# Swapping residues in a nanobody against glucose 1-dehydrogenase

Target, a glucose 1-dehydrogenase from leotiomyceta: MASRRLQGKVSIVTGSSSGLGRAIALAYSREGAHVVCADLSAGARAVIEAETSANTDDLIRKQGGRAIFVQTDVTKADSWEVLVAAAVKEFGRIDVLVNNAGISYESKNPPRKIHDTPEEAWDISMAVNGKSVWLGCKYVIGQMLKQEPHSSGDRGWVINLSSIYGLVGSRIAPSYAASKGAVANLTRSLALDYAADRIHVNAINPGFIRTGMFADTISNIATRDSIDALHPFGGTGVPEDIAGAAVFLASGDASWVTGVNLPVDGGFTAQ

Starting binder, a 113-residue nanobody: EVQLVESGGGVVQPGGSLRLSCVASRITVSRYDMAWYRQTPGNQRDWLATILSEGYIVYADSVKGRFTVSRDNAKNTVYLQMNSLRPEDTALYYCRDLDTNYWGQGTLVTVSS

The two are predicted to dock like this:
Amino acid sequence: MASRRLQGKVSIVTGSSSGLGRAIALAYSREGAHVVCADLSAGARAVIEAETSANTDDLIRKQGGRAIFVQTDVTKADSWEVLVAAAVKEFGRIDVLVNNAGISYESKNPPRKIHDTPEEAWDISMAVNGKSVWLGCKYVIGQMLKQEPHSSGDRGWVINLSSIYGLVGSRIAPSYAASKGAVANLTRSLALDYAADRIHVNAINPGFIRTGMFADTISNIATRDSIDALHPFGGTGVPEDIAGAAVFLASGDASWVTGVNLPVDGGFTAQ
Amino acid sequence: EVQLVESGGGVVQPGGSLRLSCVASRITVSRYDMAWYRQTPGNQRDWLATILSEGYIVYADSVKGRFTVSRDNAKNTVYLQMNSLRPEDTALYYCRDLDTNYWGQGTLVTVSS
């Protein structure tokens, strides 16, 4: 029988009610992790019927795993304090943080060159995509440092969701690109600071991934063929493609991996 | 046709409070990014706050801590609670559907002693 790669690890996944966060939470549970599902609401945004038929934490419990839901606004420090306290109360510790909650403000609010971009696009993008990751790292690493090391000898695993556009430029989405670039390099900085504590800090940089909200947005603005062609593999990814990388980075197979920005992008950033 | 109707404006003394309402028709406020702006004569509209379709709320620095946005999905309404009002808050206040770029007609707030 194959061993579960995350057996007994306590994980927080933000943005867990839909899309990538839901897929990561479900994959973590299948690998034996206990999951703290953190989102603004327990229910998915209703674009995909499978996501709306059962909340992520309910589905995990139905499948024999352990999970809780904690209503969390990742932009607020006091919400992070509540989240950490709830995780420790239920599971006694935190081993893994997945900073997945994020938005694509400029894709929903007509993209513009920077001279025509209102300042709120910057403020919103940085608050939700940038500062929220900084807050999560601050509070969760703080908790990891108080705990005895995990039985592996390592103290913790932080996985930040950046983007291909945190690595390469995006035309007419300057605030989004800046926010994801901040995540990309914050990851490197924190990996260096916490290496001696054996806390892994890594990022995943997804290409275009088929989520319910993404599919609807793209179908209104760009052809599917034009988006597919940007990826050397042809086509776009699925949330499960990202979830696999998130499992790897939290597992013992990544024991010598820290400070990496891992593209999961069908070759997008290799060219 | 989409309609956004603001109400709740009026005259208030400095330090006072007002609650503005934005009632939407022909759209569901929870599916769109909804925002509040204000405008003084001769000036461009200033962004105050946005409630994202995802539920996050972000404020401009000028009103953070004094203004609060909320949403009542059953009433299809977005609110702006304004506290500790100052004379410089005197303006015409608008709500806006950011996705379709539709604006309401505005409601006047006057802060004077």

Nothing here comes from measurement: every structure and outcome is a prediction. Numbering runs sequentially along each chain, with no antibody scheme.

The site combines helices and loops. It offers nonpolar side chains (target L40, V74, I103, I124, A127 and V128) alongside polar and charged ones (R45, K108, N109 and E120). The nanobody meets it with its binding loops, CDR1 to CDR3, and part of its framework. Each step changes the baseline, the best design so far. Swaps always name binder residues.

## Step 1: D33Y

Q: Rank D33Y against the baseline: which is predicted to bind more strongly?

A: The baseline, by a wide margin. Binder D33, in CDR1, forms a salt bridge with target K108 and a hydrogen bond to N109. Tyrosine is bulky and uncharged, so it cannot keep that salt bridge. The variant finds no reliable pose.

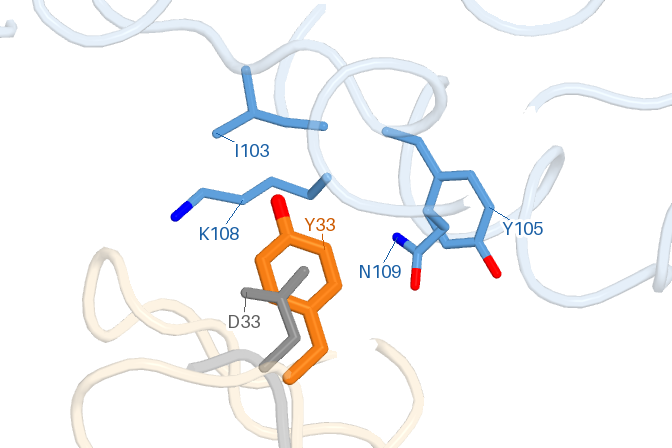
D33Y beside target Y105, K108 and N109, with the old side chain gray, the new one orange and target residues blue. The close-ups each come from a single predicted structure, whose polar contacts are dashed; a bond that most other predictions lack is treated as absent in the text.

## Step 2: Y56N + L98P

Q: In which direction does Y56N + L98P shift predicted affinity?

A: Sharply downward, with no settled binding position. In CDR2, binder Y56 nestles against target L40, D73, V74, T75, I103 and V128. In CDR3, L98 rests on target Y105. Small, polar asparagine would leave much of the tyrosine's space empty, while proline restricts the backbone. Either could contribute.

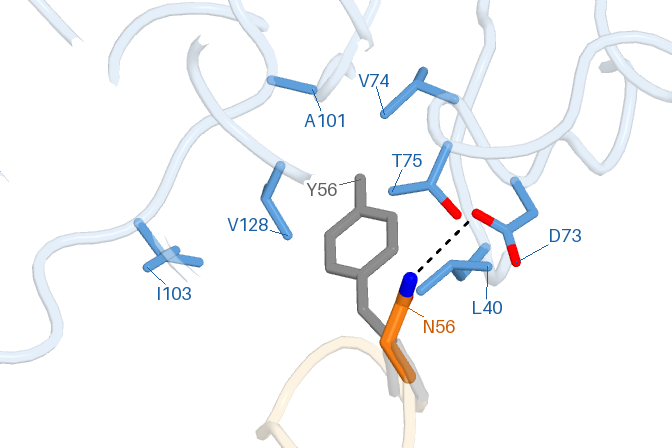
Y56N among target L40, D73, V74, T75, I103 and V128.

## Step 3: E54I + Y56L

Q: What is the expected binding consequence of E54I + Y56L?

A: Decline, and a large one. Binder E54, in CDR2, lies against target I103 and pairs with K108. Isoleucine gives up that charge, and leucine at 56 stays nonpolar but lacks the ring's reach. No dependable pose emerges, and the two effects cannot be separated.

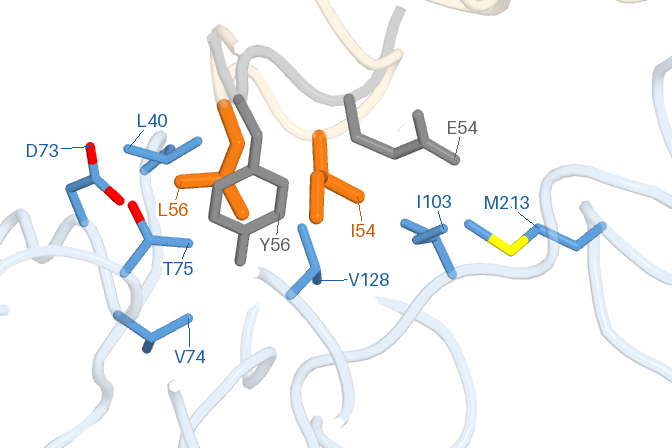
E54I + Y56L near target L40, V74, I103 and V128.

## Step 4: D33E + D99H

Q: What happens to modelled affinity when D33E + D99H is introduced?

A: It falls steeply, and the binder's placement becomes uncertain. Glutamate keeps the charge of D33 but reaches farther, perhaps misaligning it with target K108 and N109. Binder D99, in CDR3, only grazes those same residues, and histidine removes its negative charge. Neither swap can be singled out.

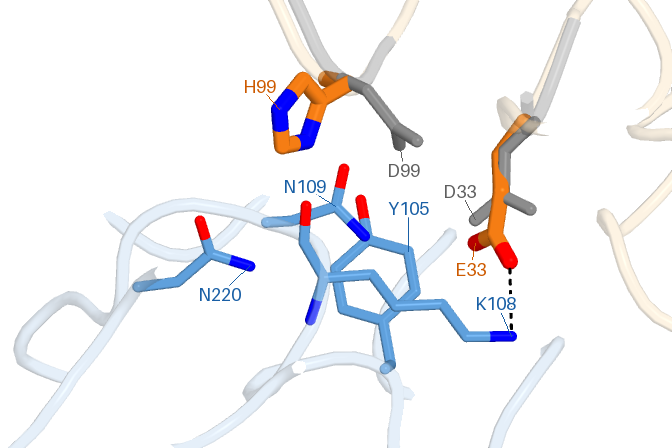
D33E + D99H near target K108, N109 and N220.

## Step 5: E54K + G55Y

Q: Would E54K + G55Y make the binder better?

A: Probably not; it is predicted to be far worse, without a trustworthy pose. Lysine replaces binder E54's attraction to target K108 with likely repulsion. Neighbouring G55 just brushes target L40, and tyrosine may crowd this part of CDR2. Both explanations are plausible.

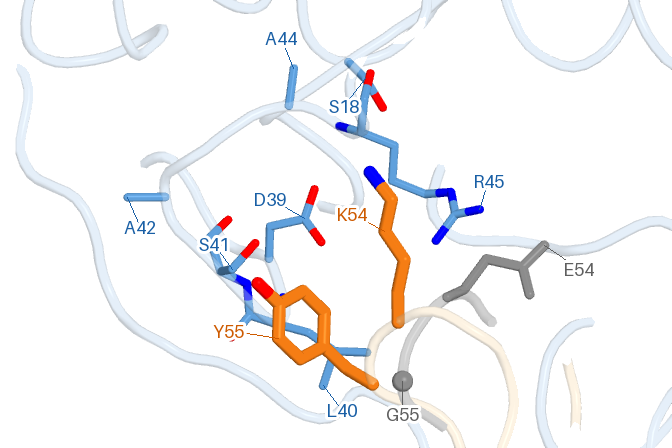
E54K + G55Y laid onto the baseline pose, near target L40, S41 and R45.

## Step 6: D33Q

Q: Which is predicted to bind more strongly, D33Q or the baseline?

A: The baseline, by far. Glutamine could still form hydrogen bonds, but it is longer than aspartate and neutral, and no convincing complex results. Polarity alone seems insufficient beside target K108 and N109.

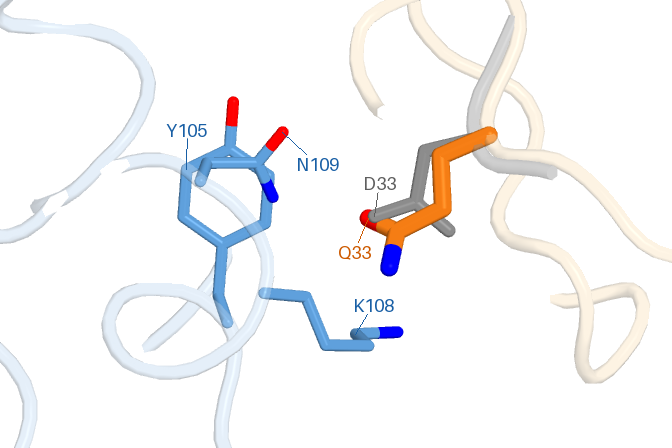
D33Q laid onto the baseline pose, beside target Y105, K108 and N109.

## Step 7: S53G

Q: Which way does S53G move predicted affinity?

A: Down, a long way, leaving no clear pose. Binder S53, in CDR2, bonds to target R45 through its backbone, which glycine retains, so that contact does not explain the loss. Glycine's flexibility may loosen the loop that presents E54 and Y56.

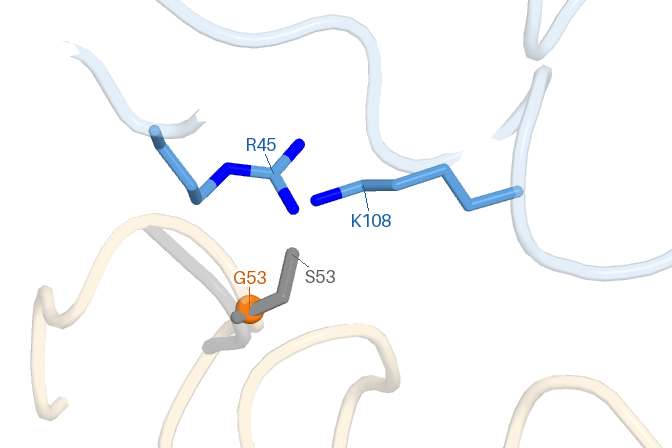
S53G near target R45 and K108.

## Step 8: S53P + D99L

Q: What word describes the expected effect of S53P + D99L on binding?

A: Collapse; the variant cannot be placed with confidence. Proline lacks a backbone NH and could reshape CDR2 where S53 bonds to target R45. Leucine at 99 puts a nonpolar group near target K108 and N109. Each swap's share is unknown.

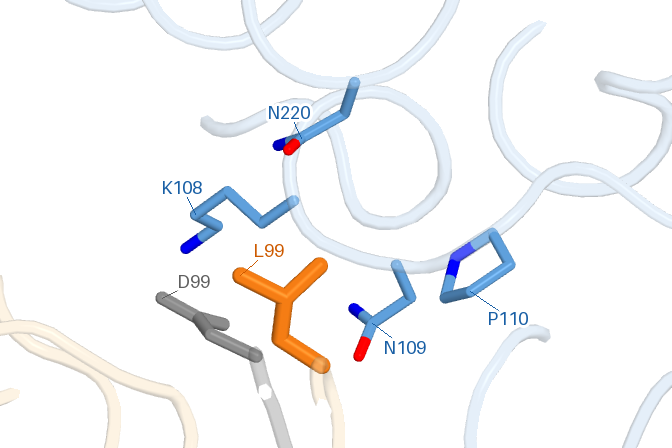
D99L near target K108, N109, P110 and N220.

## Step 9: G55E + L98D

Q: What does G55E + L98D do to modelled affinity?

A: Affinity falls heavily, and the pose is unresolved. Glutamate adds bulk and charge near target L40, while aspartate replaces the leucine resting on target Y105. Charges are costly to bury against such surfaces, which could count against either swap.

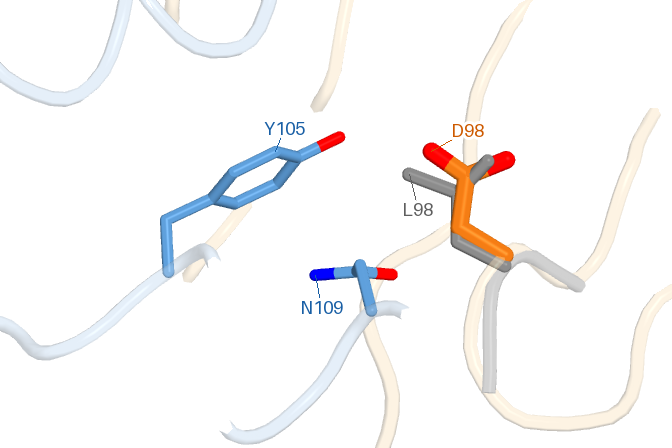
L98D laid onto the baseline pose, beside target Y105 and N109.

## Step 10: D33P

Q: Would D33P improve the binder?

A: Probably not; the prediction is much worse, with no firm placement. Proline's side chain can neither pair with target K108 nor hydrogen-bond to N109. Together with the tyrosine, glutamine and paired glutamate variants, this suggests that position 33 needs a short acid.

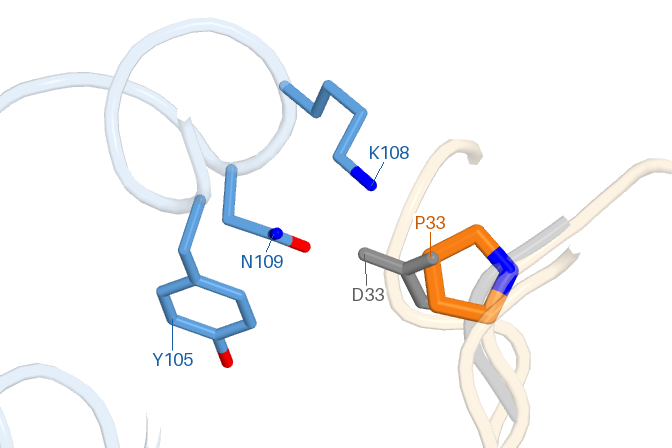
D33P laid onto the baseline pose, beside target Y105, K108 and N109.

## Step 11: V58T

Q: Rank V58T against the baseline: which has the stronger predicted binding?

A: The baseline. Binder V58, in CDR2, sits against target I124 and A127. Threonine is similar in shape but trades a methyl for a hydroxyl. The pose shifts, and T58 instead touches target G212 and hydrogen-bonds to D216. In the binder's framework, Y37 loses its bond to target E120, and W47 leaves E120 and D123. The new bond apparently cannot repay these losses.

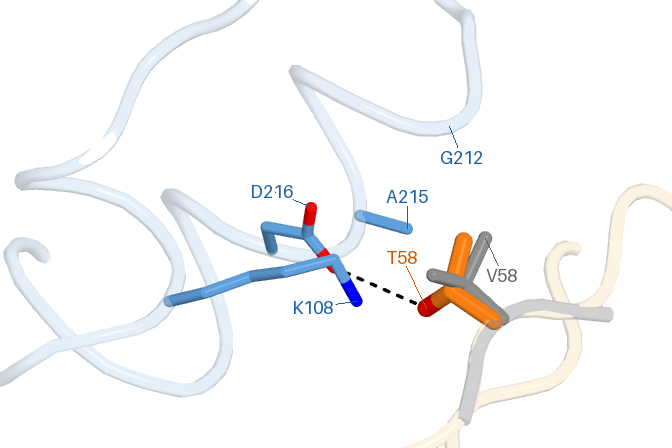
V58T near target G212, A215 and D216, with the old binder laid onto the new pose.

## Step 12: V29K

Q: In which direction is V29K expected to shift affinity?

A: Strongly downward, with no credible pose. Binder V29, in CDR1, has no lasting contact with the target, so contacts offer no explanation. Valine may help support the loop carrying D33, a job poorly suited to charged lysine.

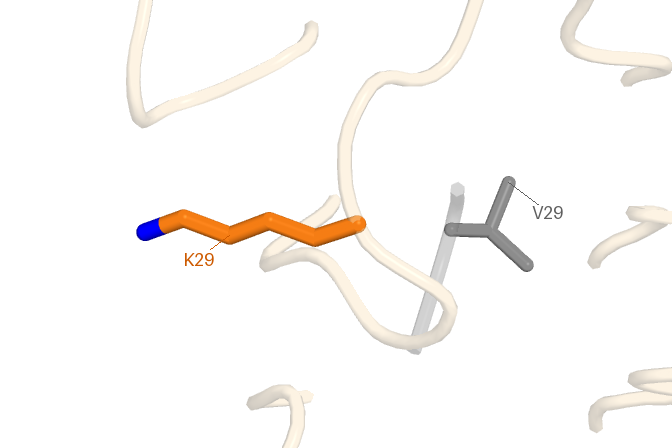
V29K laid onto the baseline pose, with no target residue close enough to be drawn.

## Step 13: L98V + D99Y

Q: What is the predicted binding consequence of L98V + D99Y?

A: Improvement. The smaller V98 keeps leucine's contact with target Y105. Where D99 only skimmed target K108 and N109, Y99 reaches N220, resting against it and forming a hydrogen bond. Binder S53 also gains a hydrogen bond to target R45. These additions may explain the gain, though neither swap is isolated. Both enter the baseline.

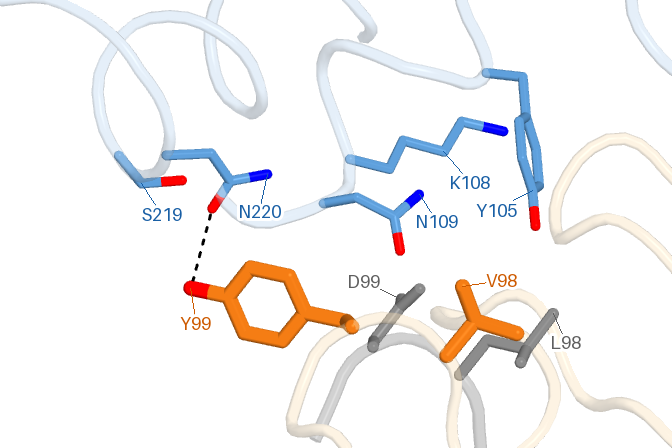
L98V + D99Y near target Y105, N109 and N220.

## Step 14: Y99S

Q: What happens to modelled affinity when Y99S is introduced?

A: It rises. Serine gives up target N220 and bonds to N109 through both backbone and side chain. Binder D33 gains a hydrogen bond to N109 too, and V98 moves its contact from target Y105 to N109. A small polar residue seems to let CDR3 settle around this asparagine. S99 joins the baseline.

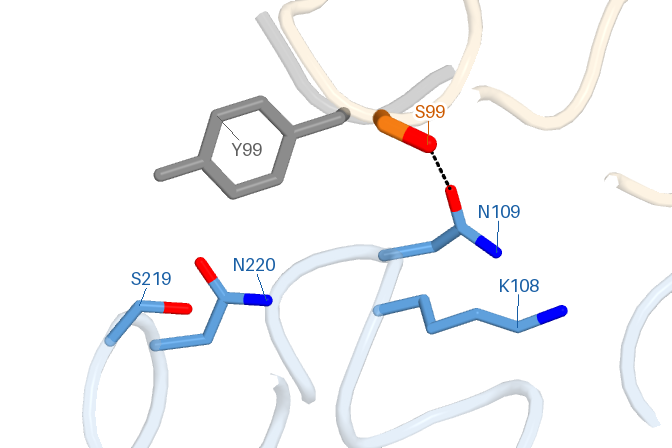
Y99S near target K108, N109, S219 and N220.

## Step 15: Y32N + V98P

Q: Would Y32N + V98P make the binder better?

A: Probably, yes; predicted binding improves, and both swaps are kept. Position 32, in CDR1, has no steady target contact before or after. P98 lies against target N109 as valine did, while S99 loses its side-chain bond there. The contacts do not explain the gain. Proline may steady CDR3, but N32 could equally be responsible. Proline's acceptance here points toward Y56N as the problem in step 2, although the surrounding sequence differs.

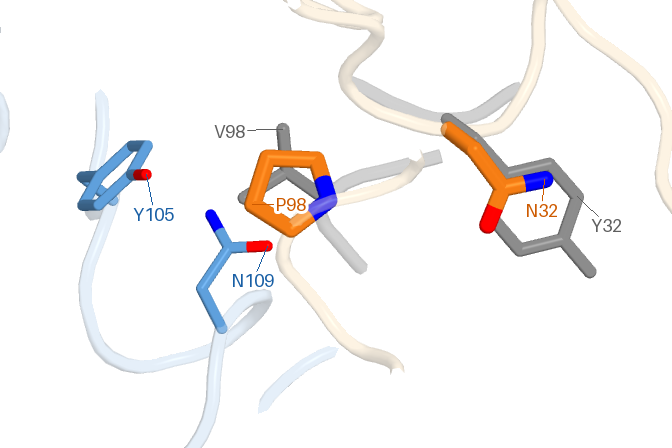
Y32N + V98P, with target Y105 and N109.

## The best design

Final sequence: EVQLVESGGGVVQPGGSLRLSCVASRITVSRNDMAWYRQTPGNQRDWLATILSEGYIVYADSVKGRFTVSRDNAKNTVYLQMNSLRPEDTALYYCRDPSTNYWGQGTLVTVSS

This design carries Y32N + L98P + D99S relative to the start. It is predicted to bind far better, with a confidently modelled interface.

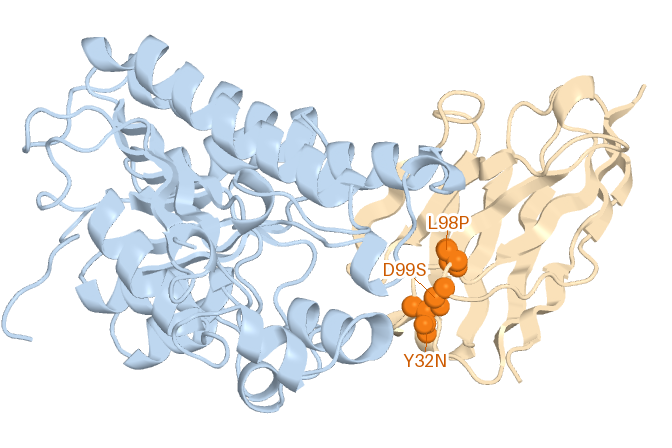
The final complex, with the target pale blue, the binder pale orange and the side chains that differ from the start as orange spheres.

## What this target wants

The predictions favor acids at binder positions 33 and 54, both paired with target K108. Position 33 appears to need aspartate, which also bonds to N109. Binder S53 hydrogen-bonds to K108 in the final model.

They also favor broad nonpolar contact: binder Y56 against target L40, V74, I103 and V128, and binder W47, T50, L52 and V58 around target I124. Binder Y37 adds a hydrogen bond to target E120. Positions 37, 47, 50 and 52 were never varied, and 54 to 56 only in paired swaps, so their requirements are less certain.

In CDR3, the models prefer a compact nonpolar residue at 98 and a small polar one at 99, both meeting target N109. They argue against replacing D33, putting glycine at 53, making 58 polar or placing lysine at 29. More tentatively, avoid a smaller side chain or lost ring at 56, a lost acid at 54, bulk at 55 and an acid at 98.